# A nanobody against the helical face of YhbY

An isoleucine projects from a helix of YhbY, a ribosome assembly RNA-binding protein from Gammaproteobacteria, and the starting nanobody gathers hydrophobic side chains around it. All structures here are computed, and the effect of each replacement is deduced from how a modelled interface is rated, not from measurement.

Target sequence: MLSNPQVRHLRSLAHHLDAMLQTGDKGLTEAVQKEISIALSAHELIKVKLNAERDERAAMTDEIVAWQQCELVQSIGKTIVLYKHNSKAPKITLPKA

Starting nanobody: QVKLEESGGGLVQAGGSLRLSCAASGSTIINYLIGWFRQAPGKEREFVADIFGLSGATYYADSVKGRFTIYRDNYKNTVYLQMNSLKPEDTAVYYCNAISLDNYEHYWGQGTQVTVSS

Predicted structure:
């Protein structure tokens, strides 16, 4: 569970990120989930665009967080910001909780 | 199992441009996250940019954002790094890296030297 200082730090870093990934016509597929998994492993902090309407985006977000076992840092419009620590190859230093 | 061969490095003056190529063989780039790392003398290897072969999704290090563009040609099974507005601090050996979406294994090329003179 991220602390408030940690979430603020991650949101600050994410401010300048472009969406790395987005859902396509087929929505949240296993292939999209595999791409998210590798992107989190490689970068720890990513933006994903969910090309769907509000109710479907909420369901997609829940499914992504559950599959990835990651943290939802932010949700703005159709974009979500995800964080997952990679203990083997850390990329981001978080402030103390 | 993918094999990666880099090319396009060389000597260029500051402000100049180069395009690096990473030609993949033995497997299609569609199944990979492919990107570039660089290593300057006496420094650790650092991330530059990567791209998913299938989706075309990209990610850039802050130090190169706006100057470098990564893109792919799935038909040629090749990933490119267009480097513009080059600076002396971009001098490094540039390595192509691929991560398999299927088994998460990492593959590396041999590297290509980029030297930016002032």
């Amino acid at each position: 569970m991220l602390s408030n200082p940690q979430v603020r730090h991650l949101r600050s870093l994410a401010h300048h990120l472009d969406a790395m990934l987005q859902t396509g016509d087929k929505g949240l597929t296993e292939a999209v989930q595999k791409e998210i998994s590798i992107a989190l492993s490689a970068h720890e902090l990513i933006k994903v665009k969910l090309n769907a309407e509000r109710d479907e985006r909420a369901a997609m977000t829940d499914e992504i967080v559950a599959w990835q076992q990651c943290e939802l840092v932010q949700s703005i419009g159709k974009t979500i910001v995800l964080y997952k620590h990679n203990s083997k190859a850390p990329k981001i230093t978080l402030p103390k909780a | 199992q993918v094999k990666l061969e880099e090319s396009g490095g060389g000597l260029v003056q500051a402000g100049g441009s180069l395009r690096l190529s990473c030609a993949a063989s033995g497997s299609t780039i569609i199944n990979y996250l492919i990107g570039w790392f660089r290593q300057a003398p006496g420094k650790e290897r650092e991330f530059v940019a990567d791209i998913f072969g299938l989706s075309g999704a990209t990610y850039y290090a802050d130090s190169v954002k706006g100057r470098f563009t990564i893109y792919r040609d799935n038909y040629k099974n090749t990933v490119y790094l267009q480097m513009n507005s080059l600076k002396p601090e971009d001098t490094a050996v540039y390595y192509c890296n691929a991560i398999s979406l299927d088994n998460y294994e990492h593959y590396w090329g041999q590297g290509t030297q980029v030297t930016v003179s002032s």

Numbering is sequential along each chain, without an antibody scheme. The isoleucine is target Ile38, covered by binder Leu33 in CDR1, Phe52 in CDR2, and Ile99, Leu101 and Tyr104 in CDR3. Binder Ser55 hydrogen-bonds to Glu35 on the same helix. Binder Phe47, Asp50 and Tyr59 meet target His43, while Phe52, Ala57 and Tyr59 lie against the target loop around Met20.

Each variant is built on, and compared with, the working design, meaning the best so far. Replacements always refer to the binder.

## The rim of the Ile38 patch

With I34M in CDR1 and Y104K and H106F in CDR3, predicted affinity increases. Position 104 gives up its packing on target Ile38, and none of the new side chains makes a steady contact. CDR2 shifts, however: binder Leu54 now packs on target Ala31 and Glu35 and hydrogen-bonds to Glu35 through the backbone, while Ala57 and Tyr59 lose target Leu21 and Leu17, respectively. The benefit may therefore be indirect. This variant becomes the working design.

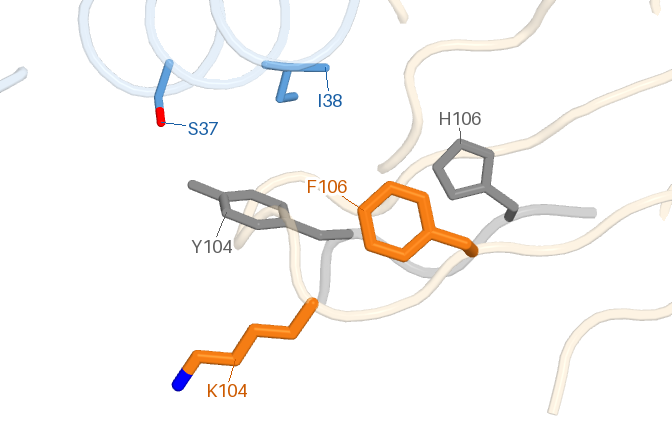
Y104K and H106F near target Ser37 and Ile38, with old side chains gray, new ones orange and target residues blue. Each close-up shows one of several predicted models, with close polar atoms joined by dashes; the text follows the consensus of the predictions, so the two can differ.

## CDR2, from His43 to Glu35

Y59R in CDR2, together with S100G in CDR3, is expected to hurt greatly. Binder Tyr59 lay against target Met20 and His43, whereas Ser100 only grazed Ile38. No reliable binding arrangement emerges, perhaps because arginine lacks the flat ring or because glycine loosens CDR3.

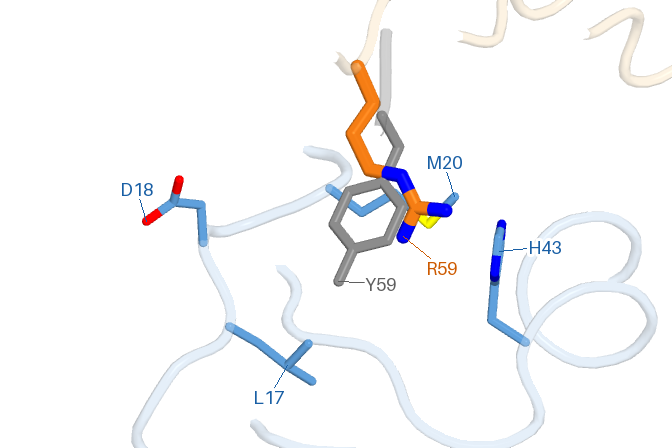
Y59R beside target Leu17, Asp18, Met20 and His43.

D50H with S100W leaves predicted affinity about the same. Binder His50 preserves the hydrogen bond that aspartate made to target His43 and adds packing on Met20 and His43, so a negative charge seems unnecessary here. Trp100, for all its bulk, still only brushes Ile38. Binder Lys104 reaches target Ser37 and Ser41 as Asn103 loses a hydrogen bond to Ser41. The working design is unchanged.

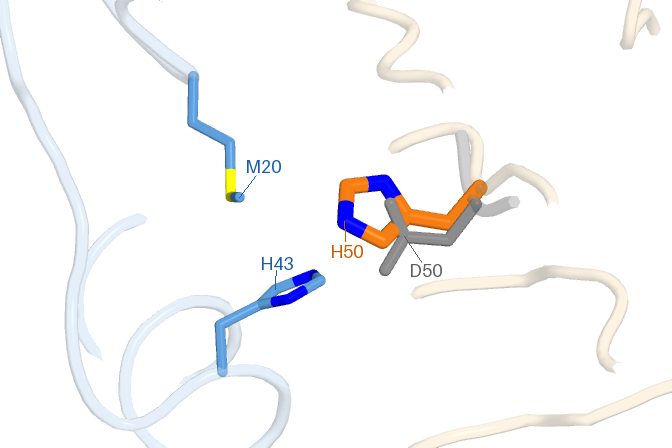
D50H with target Met20 and His43.

The variant carrying F52I and G53P is expected to be a much weaker binder, and cannot be placed with confidence. Binder Phe52 spanned target Met20, Leu21, Glu35 and Ala39, bridging loop and helix. Isoleucine may be too small for that role, and proline may distort the backbone where Gly53 skirted Glu35.

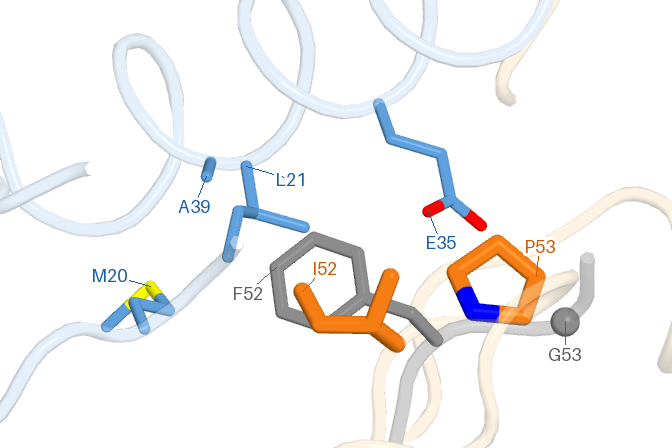
F52I and G53P among target Met20, Leu21, Glu35 and Ala39.

When D50E and L54R are combined, predicted affinity decreases sharply, and the modelled complex becomes uncertain. Glutamate keeps the charge of binder Asp50 but may overshoot target His43. Arginine could in principle pair with target Glu35, but it removes the compact leucine that fitted against Ala31 and Glu35.

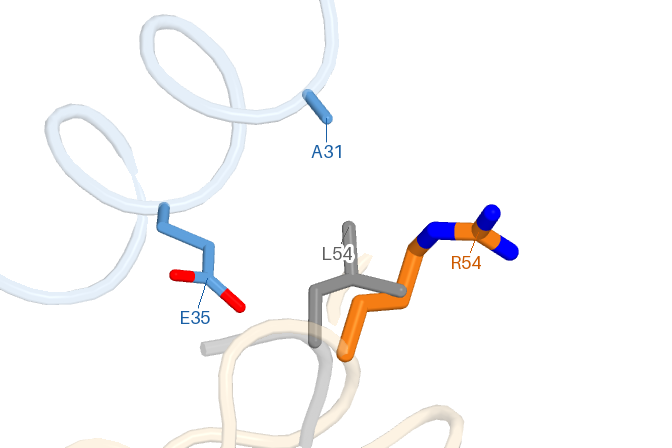
L54R next to target Ala31 and Glu35.

S55T, Y59L and L101M together are expected to hurt severely. These modest replacements disturb the binder's hydrogen bonds to target Glu35, its ring against Met20 and His43, and its leucine on Ile38, respectively. With no dependable model of the complex, their effects cannot be separated.

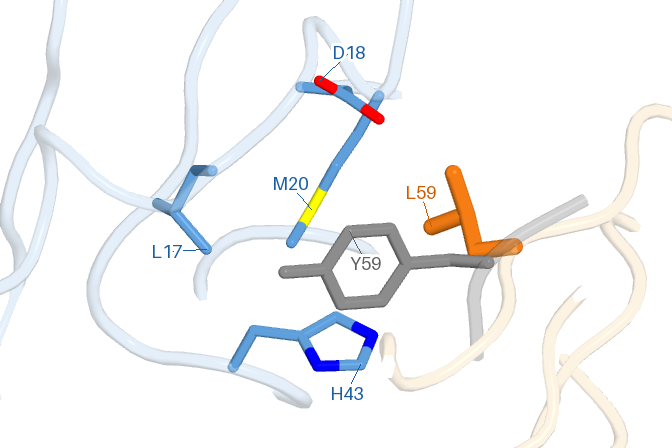
Y59L facing target Leu17, Asp18, Met20 and His43.

For F52R, G53Y and Y59W, the prediction is a far weaker binder with no settled position on the target. Arginine brings charge to the largely nonpolar surface beneath binder Phe52, while the other replacements add bulk near target Glu35 and Met20. Either burying a charge or crowding could be responsible.

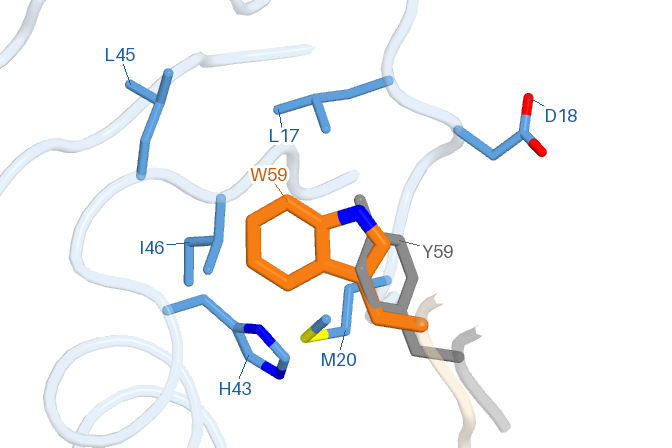
Y59W with target Leu17, Asp18, Met20, His43, Leu45 and Ile46.

## CDR3 and its neighbours along the helix

I99V and L101Y, both in CDR3, are expected to help. Binder Val99 still packs on target Ile38. Tyr101 keeps leucine's contact there, but also packs on Glu35 and hydrogen-bonds to it. A ring tipped with a hydroxyl plausibly suits this boundary between nonpolar and acidic surface. Binder Leu54 also gains target Lys34, and Lys104 hydrogen-bonds to Ser37, although Asn103 loses Ser41. Both replacements enter the working design.

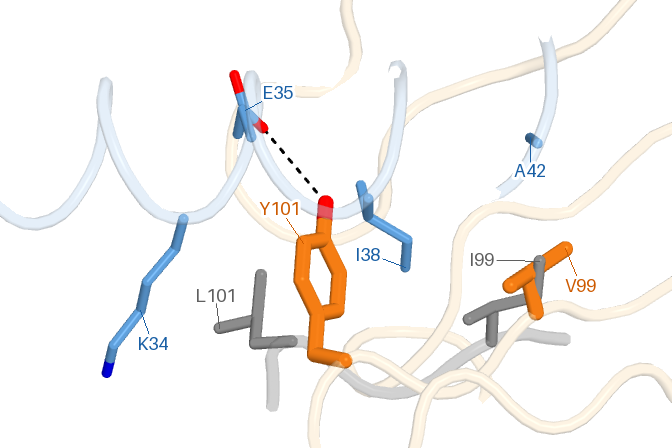
L101Y and I99V along target Lys34, Glu35, Ile38 and Ala42.

Introducing F52T and Y101Q makes predicted affinity decrease steeply. Both binder rings that covered target Glu35 and Ile38 give way to smaller polar groups, and no convincing complex forms. Glutamine can still donate a hydrogen bond, so lost packing is a plausible cause.

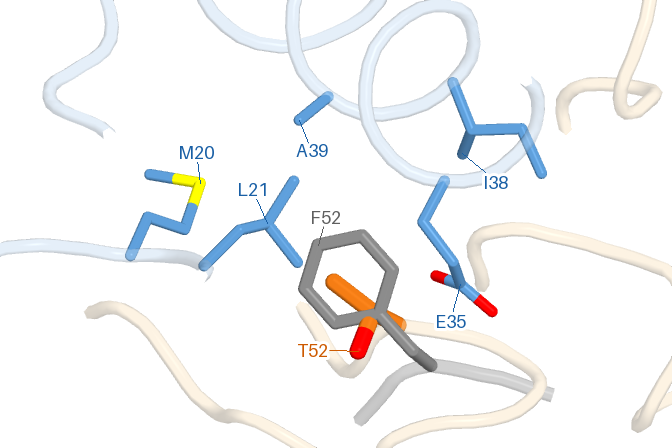
F52T amid target Met20, Leu21, Glu35, Ile38 and Ala39.

The pair D50Y and S100A is expected to hurt considerably. Binder Tyr50 makes only glancing contact with target Ala42 and His43, and the hydrogen bond to His43 disappears. Ala100 skims Ile38 just as serine did, which suggests, without proving, that the trouble lies at position 50.

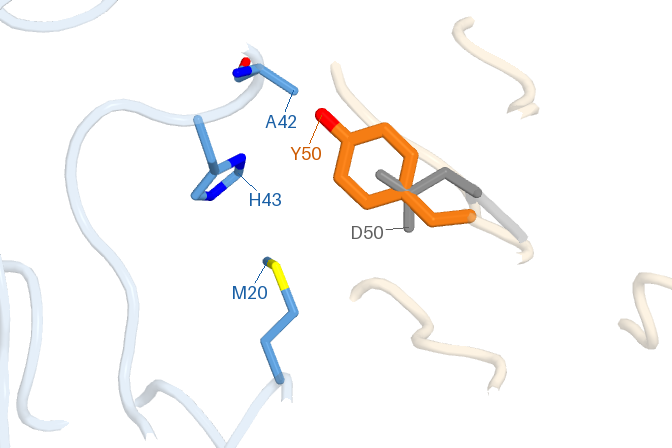
D50Y near target Met20, Ala42 and His43.

S100A paired with F106I is expected to give a stronger binder. Ala100 again hardly meets target Ile38. Binder Phe106 had come to rest on target Ser41, Ala42 and Ala89, but Ile106 has no stable partner, and a salt bridge from binder Glu105 to target Lys88 also goes. The contacts do not explain the gain. This variant is the new working design.

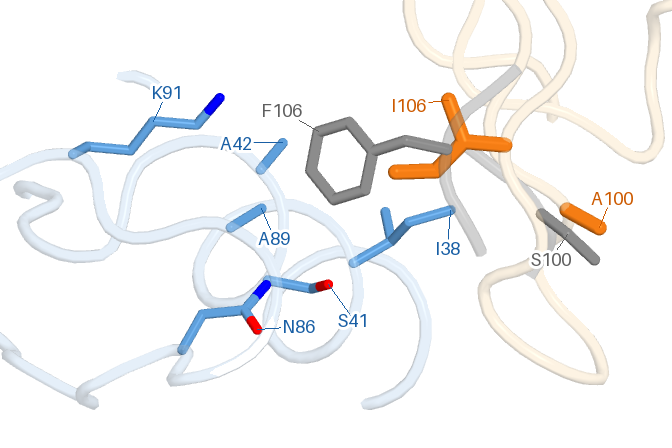
F106I and S100A with target Ile38, Ser41, Ala42, Asn86, Ala89 and Lys91.

Under L54F and Y101L, predicted affinity decreases markedly. Binder Phe54 retains its packing and backbone hydrogen bond at target Glu35 but loses Ala31 and Lys34. Leu101 still covers Lys34 and Ile38, yet no longer packs on Glu35 and has no hydroxyl to offer it. Both losses fall on the same stretch of helix and may compound.

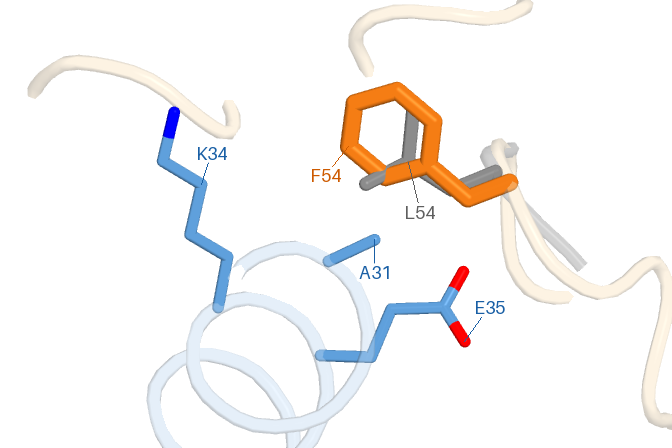
L54F against target Ala31, Lys34 and Glu35.

The combination M34I, K104G and I106H is expected to hurt. Binder positions 34 and 106 regain their starting residues, with no steady target contact before or after. Lys104 had hydrogen-bonded to target Ser37 and laid its long chain across Ser37, Ile38 and Ser41, whereas glycine scarcely reaches Ile38. Binder Tyr101 also loses target Lys34. Reduced coverage of the helix is a likely contributor.

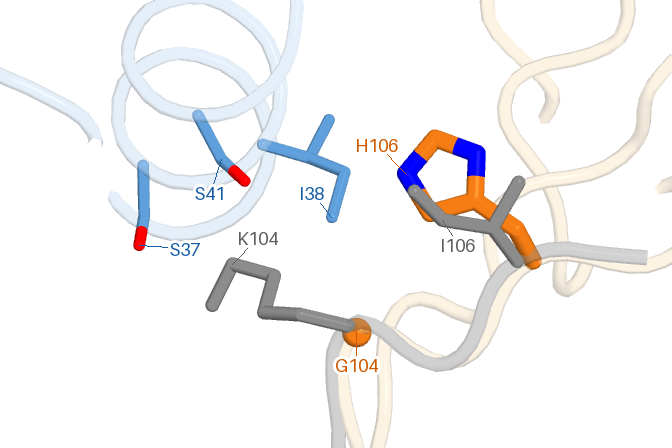
K104G and I106H near target Ser37, Ile38 and Ser41.

## The loops around Ala31, Glu35 and Ile38

L33G, D50S and L54H are expected to produce a much weaker binder, for which no trustworthy complex is found. Glycine removes CDR1's packing on target Ile38, serine may be too short to reach His43, and histidine puts a polar ring where leucine met Ala31, Lys34 and Glu35. Any of these could matter.

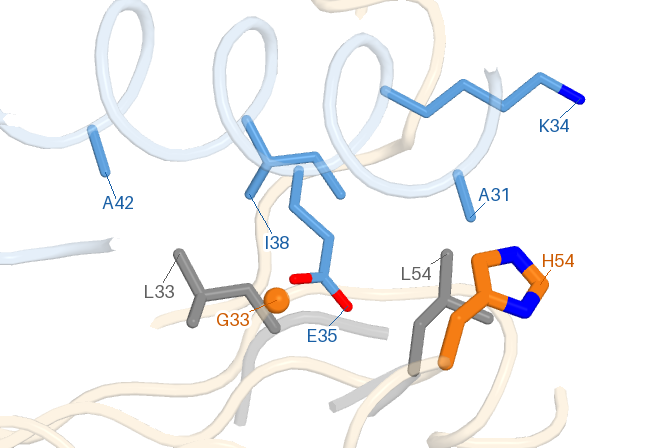
L54H and L33G with target Ala31, Lys34, Glu35, Ile38 and Ala42.

With the adjacent replacements L54R and S55N, predicted affinity decreases greatly, and the binder's placement becomes doubtful. Leu54 and Ser55 held target Glu35 through backbone and side-chain hydrogen bonds. Both new residues can donate such bonds, so the problem may be fit, perhaps worsened by arginine's charge near target Lys34.

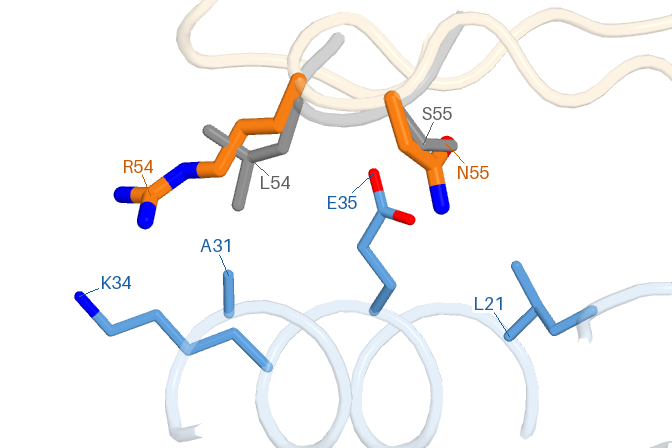
L54R and S55N, overlaid on the working design's pose, with target Leu21, Ala31, Lys34 and Glu35.

L33Y with L54V is expected to hurt substantially, and leaves the binding mode unresolved. Tyrosine may crowd the space where binder Leu33 met target Ile38. Valine, shorter than leucine and branched nearer the backbone, may fail to span Ala31, Lys34 and Glu35.

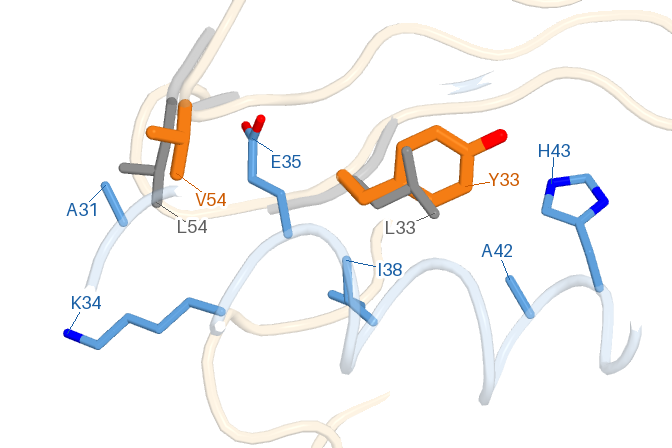
L33Y and L54V, overlaid on the working design's pose, with target Ala31, Lys34, Glu35, Ile38, Ala42 and His43.

S55I, V99L and Y101G are expected to yield a far weaker binder, without a credible docked structure. The hydroxyls of binder Ser55 and Tyr101, both partners of target Glu35, are gone. Glycine also strips packing from Lys34 and Ile38, which reshaping position 99 seems unlikely to restore.

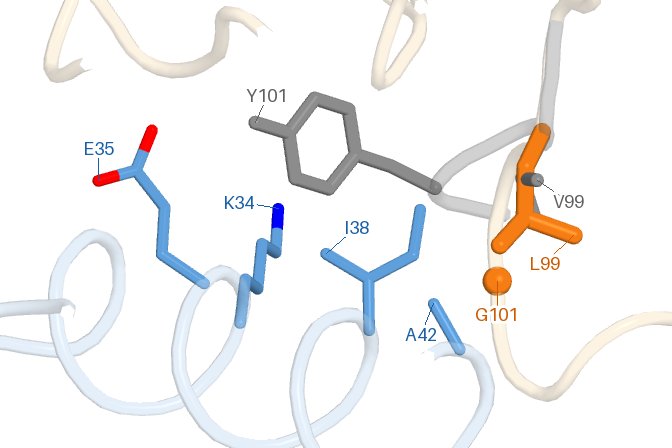
Y101G and V99L, overlaid on the working design's pose, with target Lys34, Glu35, Ile38 and Ala42.

## What the target asks of a binder

The best design carries I34M, I99V, S100A, L101Y, Y104K and H106I. Its interface is modelled with confidence, and it is expected to be a much stronger binder than the starting nanobody.

Final sequence: QVKLEESGGGLVQAGGSLRLSCAASGSTIINYLMGWFRQAPGKEREFVADIFGLSGATYYADSVKGRFTIYRDNYKNTVYLQMNSLKPEDTAVYYCNAVAYDNKEIYWGQGTQVTVSS

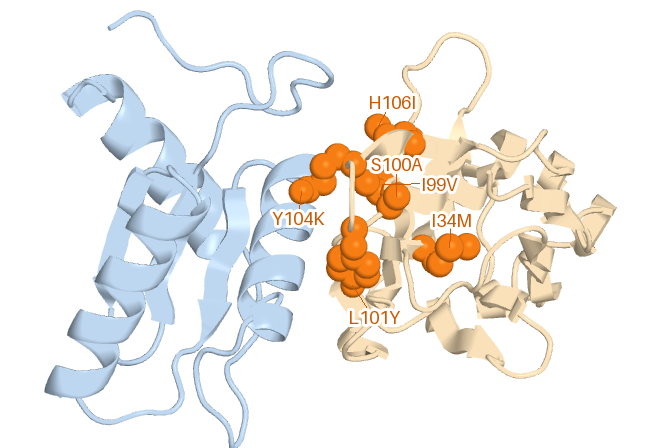
The whole final complex, with the target pale blue, the binder pale orange and side chains that differ from the start as orange spheres.

Since replacements always came in groups, preferences at single positions are inferences. The predictions favor nonpolar cover for target Ile38 from binder Leu33, Phe52, Val99 and Tyr101, with Lys104 alongside, hydrogen-bonding to Ser37. For target Glu35, they favor hydrogen bonds from Ser55, Tyr101 and the backbone of Leu54, whose side chain fits against Ala31 and Lys34.

Target His43 appears to want a hydrogen-bond partner at binder position 50, aspartate or histidine, with Phe47 packed nearby. The target loop is covered by the binder's Phe52 and Tyr59 rings at Met20, and binder Lys65 forms a salt bridge with target Asp18. Binder position 100 seems permissive, and position 106 needs no contact.

The predictions argue against altering binder Phe52, Leu54, Ser55 or Tyr59, even conservatively, and against giving up Leu33 or the ring and hydroxyl of Tyr101. They favor keeping CDR2 intact while fitting CDR3 to the helix around target Glu35 and Ile38.